Scientist: How does a nanobody grip a helical surface where greasy side chains sit among serine hydroxyls and exposed backbone? It has to cover the former without leaving the latter short of hydrogen bonds. The target is the Bacteriophage T5 Orf172 DNA-binding domain-containing protein from a Desulfobacterales bacterium.

Target sequence: MIYFIKSESGHVKIGFTNDKNINKRLSVIQCGNPYKLEILRLLEWEYDQEYEIKKHFEKHKVRGEWFNLNQEIIDYTENPYKFNKHVKVSINQLIKRLGAVRSVAEELGISERWVKDLASGKRRASNSLAVIIQLKLLGRI

Starting nanobody: EVQLVESGGGVVQPGGSLRLSCVASRIDYSLGLMAWYRQTPGNQRDWLATILKKGTTVYADSVKGRFTVSRDNAKNTVYLQMNSLRPEDTALYYCRDEEREYWGQGTLVTVSS

In silico complex, binder last:
Amino acid sequence: MIYFIKSESGHVKIGFTNDKNINKRLSVIQCGNPYKLEILRLLEWEYDQEYEIKKHFEKHKVRGEWFNLNQEIIDYTENPYKFNKHVKVSINQLIKRLGAVRSVAEELGISERWVKDLASGKRRASNSLAVIIQLKLLGRI
Amino acid sequence: EVQLVESGGGVVQPGGSLRLSCVASRIDYSLGLMAWYRQTPGNQRDWLATILKKGTTVYADSVKGRFTVSRDNAKNTVYLQMNSLRPEDTALYYCRDEEREYWGQGTLVTVSS
């Protein structure tokens, strides 16, 4: 799961955890931090998507996994599927899991050409298709 | 070339329900991956729900539990059942073919007392 943890210092930590109890992770981070921390957003997404999110916000990076909190990051956390069209990794993982482009096309109810274009990065997904690909990959649908 | 036609909009009191429909204008056009959106004046269109051809559904958090998307492939029709409507649900509602990026002209829903 990917987390965004806001600090009263005006910063946000963007990280990944396998821990099912995010409050344990928050408590660990809080122990070393003099500013009050709170969860800004949780995304039930894969580890490799954390890298893409951090790369997207790289110009706001301060140190380690800490970024300057700004309206761009706030807007992202409020509707991450609206801004996250980086499905190339996820669609290729789904192709690998299902064994063929045709199998993914049948599962999603879309053309094989569209699956190939998403896998190559020639097309970006709509927000709704990006959500569907993620949920299929996670086994949630 | 192909036109999506939404219908079922109207005026309803808070707490009320409406059922929207979306059809294609051509008999030979099969609806695929379909979604519902809504738009208020001066804002971008907001995604609400998507339905796969096989019937699997996905919802935005803002409407989960209140709105239900469904389809009847024999009638080539997609539906949006809207329950527990609130004044903030007042908008122009659109269906969209997600692959071909076709929009309908929209159907107006007004929720007011």

Colleague: Every structure and binding effect here is computed, not measured. Numbering runs sequentially along each chain, without an antibody scheme.

Scientist: What's the likely effect of T56I, in CDR2?

Colleague: Likely no real change in binding. Threonine and isoleucine both rest against target I141, so the extra hydrocarbon seems to add little. The starting design remains our reference, the best so far.

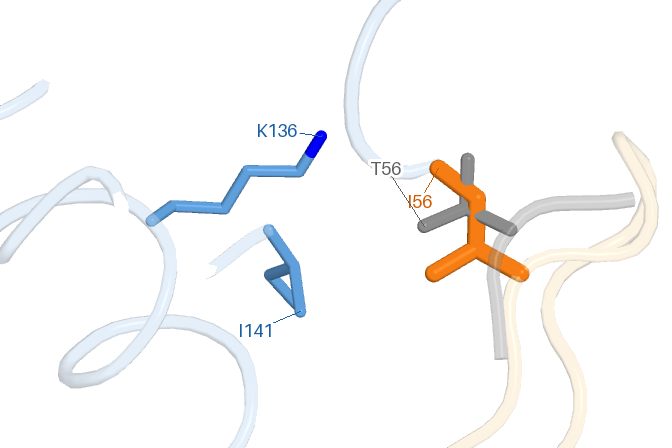
T56I near target K136 and I141, with the old side chain gray, the new one orange and target residues blue. These views use one predicted model apiece and draw its polar contacts as dashes; some don't hold up in repeat predictions, and the text doesn't count them.

Scientist: Does T50P, also in CDR2, strengthen or weaken the complex?

Colleague: It strengthens it, in the prediction. Proline gives up threonine's hydrogen bond to target S128 but still lies against S128 and I132. Binder W47 gains contact with target V131, while binder V58 loses target I132. The rigid ring may suit this spot better than a hydroxyl does. T50P joins the reference.

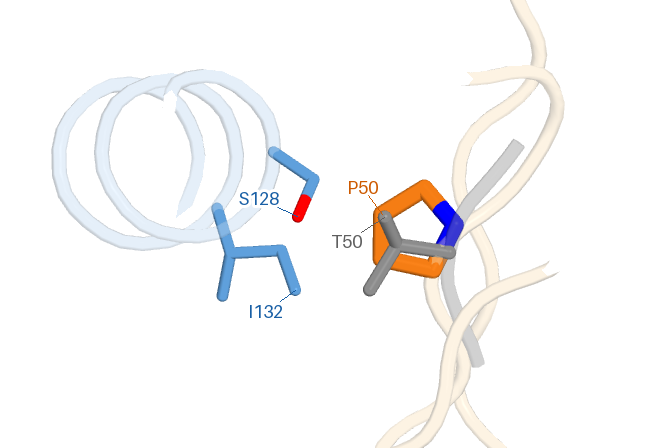
T50P beside target S128 and I132.

Scientist: Is K53I, in CDR2, neutral for binding?

Colleague: No, it's predicted to be detrimental. Lysine only grazes target G109, whereas isoleucine sits against it. That closer contact doesn't explain the loss. The reference keeps K53.

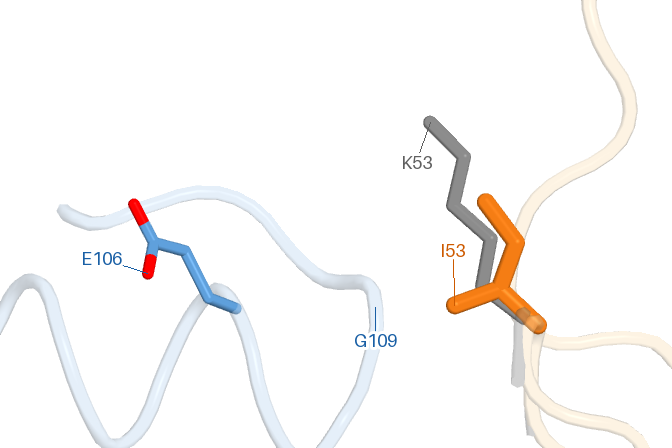
K53I near target E106 and G109.

Scientist: Does the P50Q variant gain or lose affinity?

Colleague: It loses a great deal of predicted affinity. Proline fits against target S128 and I132, but with glutamine the nanobody cannot be placed reliably. A longer polar chain may crowd that spot.

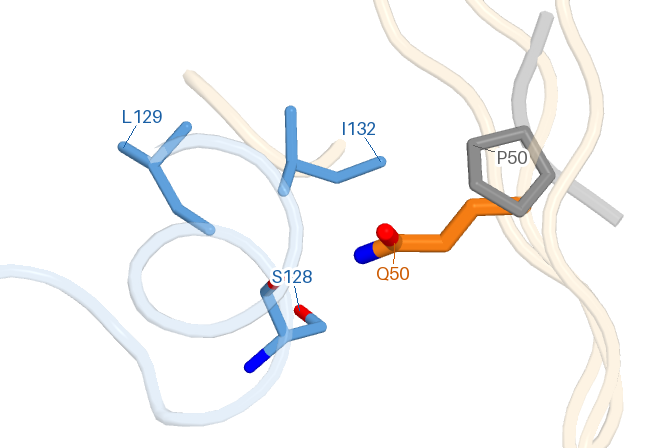
P50Q with target S128, L129 and I132.

Scientist: Were the binder to carry L33I in CDR1, P50V, and E99D in CDR3, how would it fare?

Colleague: Likely far worse than the reference, with no dependable binding geometry. In the reference, binder L33 touches target I110 and L129, P50 touches target S128 and I132, and E99 hydrogen-bonds to target S111. Altered branching and shorter reach could disturb these contacts, but no single mutation can be blamed.

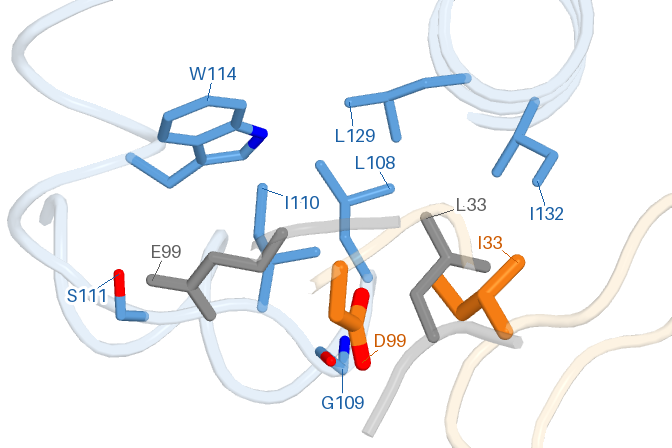
E99D and L33I with target I110, S111, W114 and L129.

Scientist: What affinity change is expected for T56I now that P50 is present?

Colleague: None to speak of. Either side chain again meets target I141, and the reference keeps threonine.

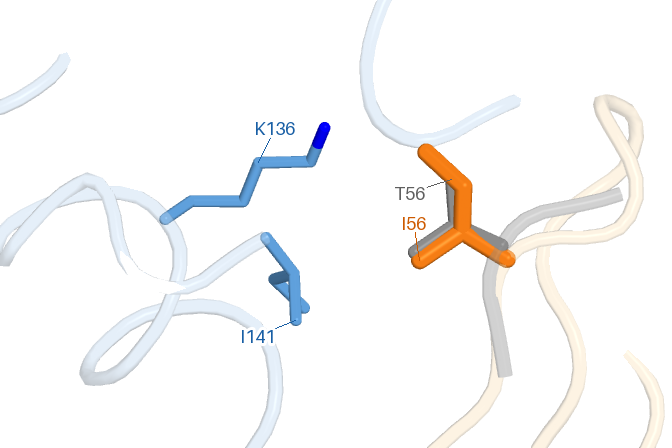
T56I beside target K136 and I141.

Scientist: What's the likely effect of L33K?

Colleague: Likely a large loss in binding. Leucine covers target I110 and L129 and makes a backbone hydrogen bond with target G109. The lysine variant has no convincing placement, perhaps because burying a charge among those hydrocarbons is costly.

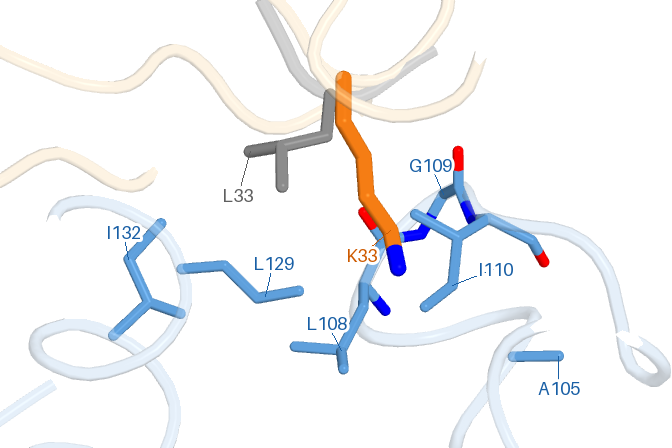
L33K laid onto the earlier design's pose, near target G109, I110 and L129.

Scientist: Does L33R strengthen or weaken the complex?

Colleague: It's predicted to weaken it severely. Leucine's contacts with target I110 and L129 give way to an uncertain arrangement. Arginine presumably meets the same difficulty as lysine.

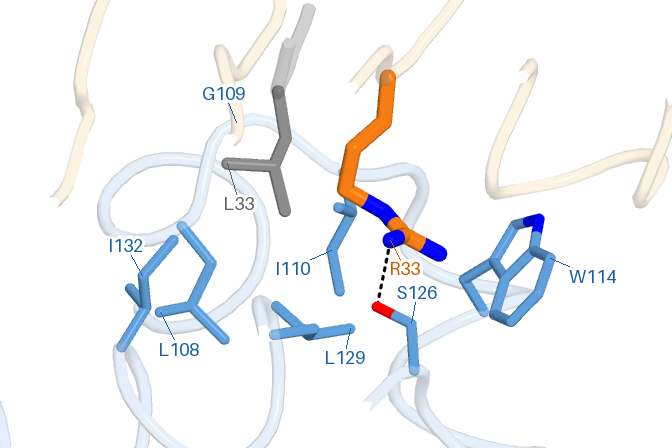
L33R with target I110, W114 and L129.

Scientist: Is combining L33Y, K53I and the CDR3 mutation E98D neutral?

Colleague: No, it's computed to be beneficial. Binder Y33 loses the backbone bond to target G109 but keeps I110 and L129, adds W114, and hydrogen-bonds to S128 and the L129 backbone. A ring tipped with a hydroxyl plausibly suits this mixed surface. Binder I53 settles against target G109, while D98 keeps its bonds to target S126 and S128 and shifts its packing from W114 to S126. Binder V58 regains target I132. All three mutations enter the reference and share the credit, although K53I alone is unfavorable.

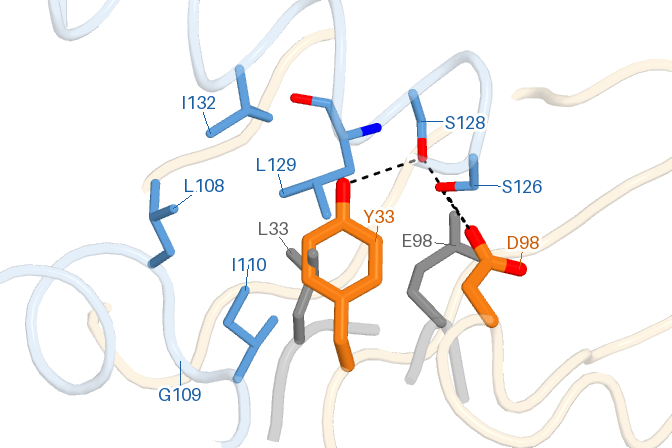
L33Y and E98D with target I110, S126, S128 and L129.

Scientist: Does a variant with Y33Q, A35T in CDR1, and T56D gain or lose affinity?

Colleague: It's expected to lose heavily. Glutamine only brushes the patch that tyrosine covers, and binder D98 loses target S126. Binder T35 gains a hydrogen bond to target S128, and D56 a salt bridge to target K136. These apparently cannot make up for the ring, though the mutations aren't separated.

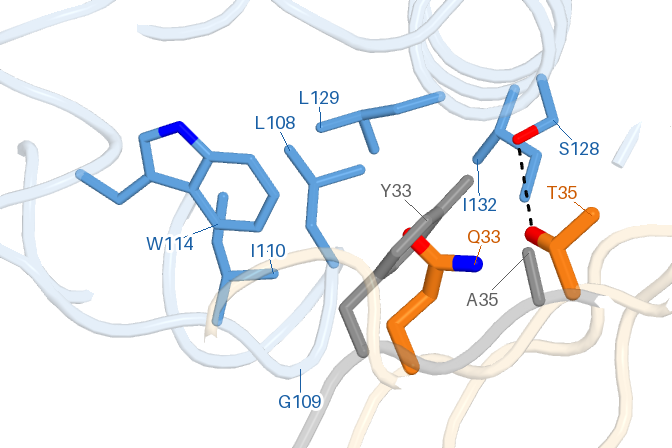
Y33Q and A35T with target I110, W114, S128 and L129.

Scientist: How would the binder fare with V58I, in CDR2?

Colleague: Likely on par with the reference. Isoleucine keeps valine's contacts with target I132 and L135 and adds V131, while binder Y33 reaches target I132. The extra contact brings no clear benefit, so valine stays.

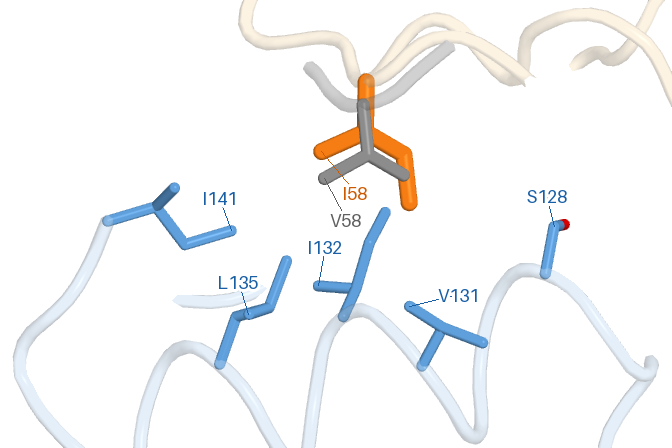
V58I beside target V131, I132 and L135.

Scientist: What is the expected affinity change for Y33M?

Colleague: A large decrease. Methionine still touches target I110 and L129 but loses W114 and both of tyrosine's hydrogen bonds. Hydrophobicity alone seems unable to match tyrosine here.

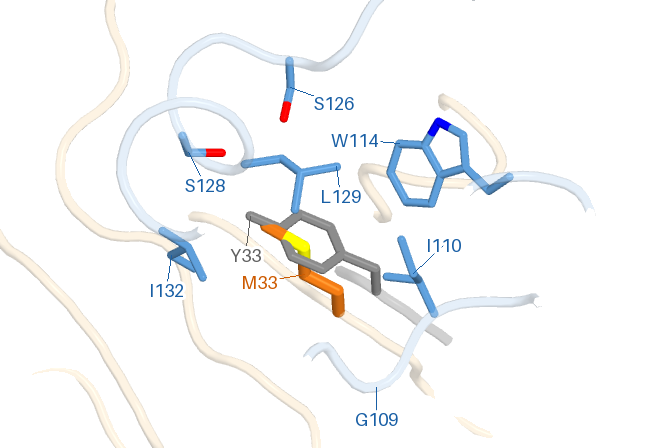
Y33M with target I110, W114, S128 and L129.

Scientist: What's the likely effect of Y33R and D98N together with L52M in CDR2?

Colleague: Likely a steep loss in binding, with no trustworthy bound arrangement. The variant replaces the binder's tyrosine with a charge, alters L52 where it meets target L108 and I132, and neutralizes D98 beside target S126 and S128. L33R makes arginine a suspect, but the others may contribute.

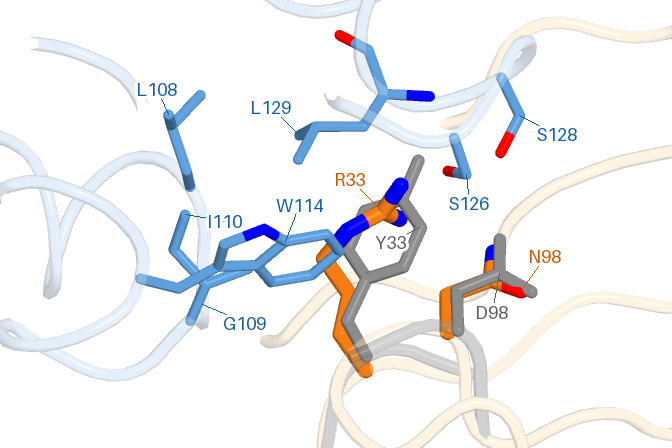
Y33R and D98N laid onto the earlier design's pose, near target I110, S126, S128 and L129.

Scientist: Does Y33S strengthen or weaken the complex?

Colleague: It weakens the modelled complex greatly. Serine loses tyrosine's packing and hydrogen bonds and only skims target G109 and I110. Its hydroxyl probably cannot reach the same partners. A new bond from binder K54 to the target E106 backbone doesn't compensate.

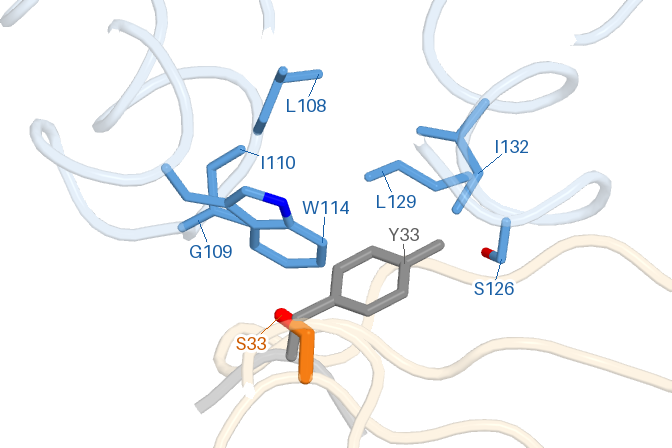
Y33S with target G109, I110, W114 and L129.

Scientist: Is the reversion P50T neutral?

Colleague: No, it's predicted to be strongly detrimental. Proline rests on target S128 and I132, whereas the threonine variant has no reliable placement. Threonine does make those contacts in the starting design, so the intervening mutations may have increased the dependence on proline.

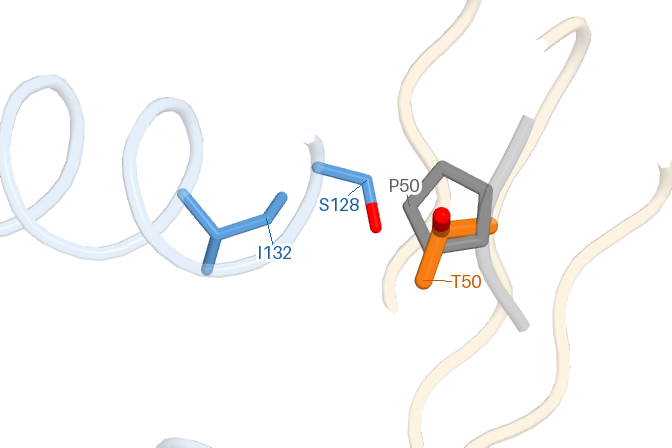
P50T laid onto the earlier design's pose, beside target S128 and I132.

Scientist: Does E99V gain or lose affinity?

Colleague: It loses predicted affinity sharply, and its position on the target becomes uncertain. Glutamate hydrogen-bonds to target S111, lies against W114 and bonds through its own backbone to R123. Short, nonpolar valine cannot supply a side-chain hydrogen bond, which may explain the loss.

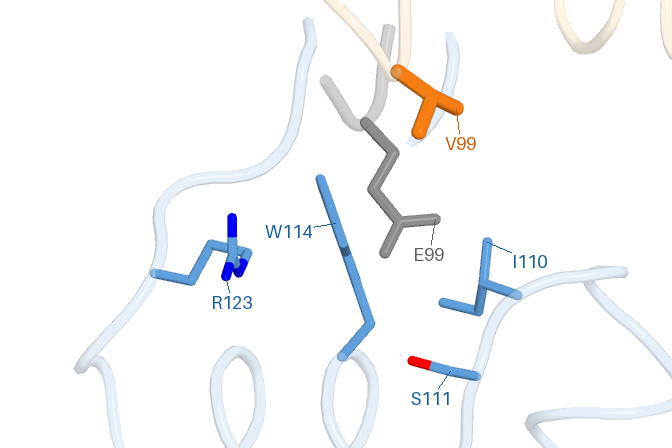
E99V with target S111, W114 and R123.

Scientist: Were the binder to carry T56L, how would it fare?

Colleague: Likely worse than the reference. Threonine's faint contact with target I141 becomes an equally faint one with K136, and binder D98 loses its bond to target S128. The local contacts offer little explanation.

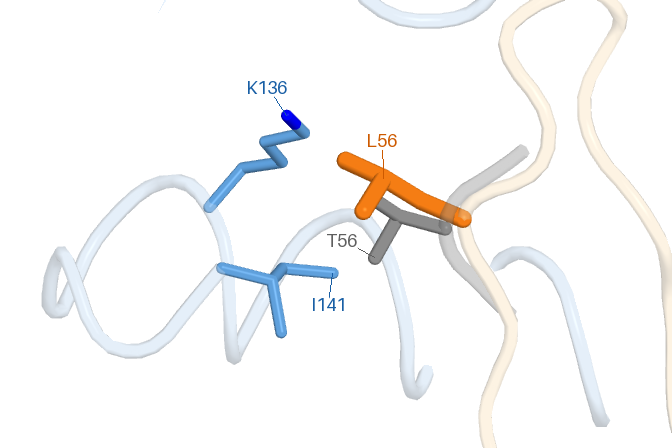
T56L near target K136 and I141.

Scientist: What affinity change is expected for L52N?

Colleague: An increase. Leucine touches target L108 and I132, while asparagine lies against L108 and G109 and hydrogen-bonds to the L108 backbone. Binder I53 gains a backbone bond with target G109, Y33 reaches target I132, and W47 meets target N127. Satisfying exposed backbone seems to outweigh the losses, which include binder P50's contact with target I132 and D98's bond to target S128. L52N is kept.

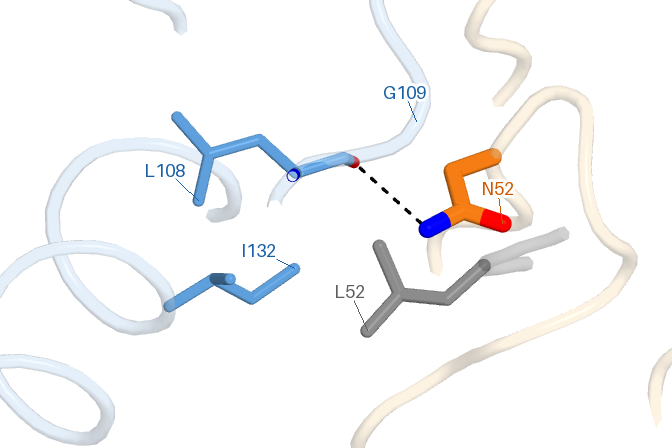
L52N beside target L108, G109 and I132.

Scientist: Which design is best overall?

Colleague: The one carrying L33Y, T50P, L52N, K53I and E98D. It is predicted to bind far better than the start, with a confidently modelled interface.

Its sequence: EVQLVESGGGVVQPGGSLRLSCVASRIDYSLGYMAWYRQTPGNQRDWLAPINIKGTTVYADSVKGRFTVSRDNAKNTVYLQMNSLRPEDTALYYCRDDEREYWGQGTLVTVSS

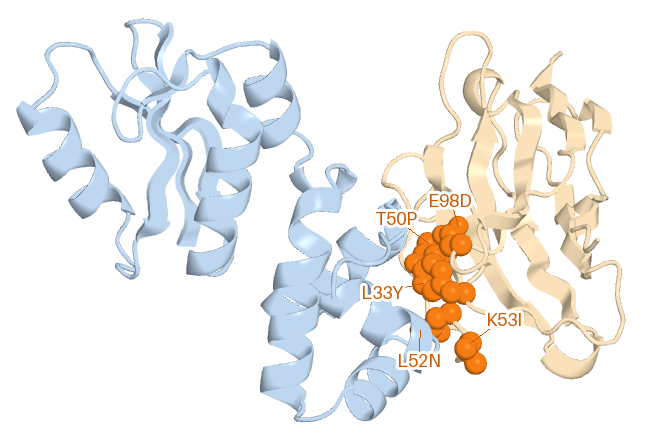
The final complex, with the target pale blue, the binder pale orange and side chains that differ from the start as orange spheres.

Scientist: So what does this target want from a binder?

Colleague: The predictions favor tyrosine at binder position 33, covering target I110, W114, L129 and I132 while hydrogen-bonding to S128 and the L129 backbone. They favor compact proline at 50 against target S128, and asparagine at 52 for the target L108 backbone. Binder I53 and K54 extend that backbone recognition to target G109 and E106, though isoleucine's own benefit is unproven. In CDR3, the favored design pairs aspartate at 98 with target S126, glutamate at 99 with target S111, and E101 with target R123 in a salt bridge. Binder W47 and V58 add nonpolar packing.

The predictions argue against positive charge or a missing ring at 33, glutamine or threonine at 50, and valine at 99. Extra hydrocarbon at 56 or 58 brings no computed gain, and leucine at 56 is unfavorable.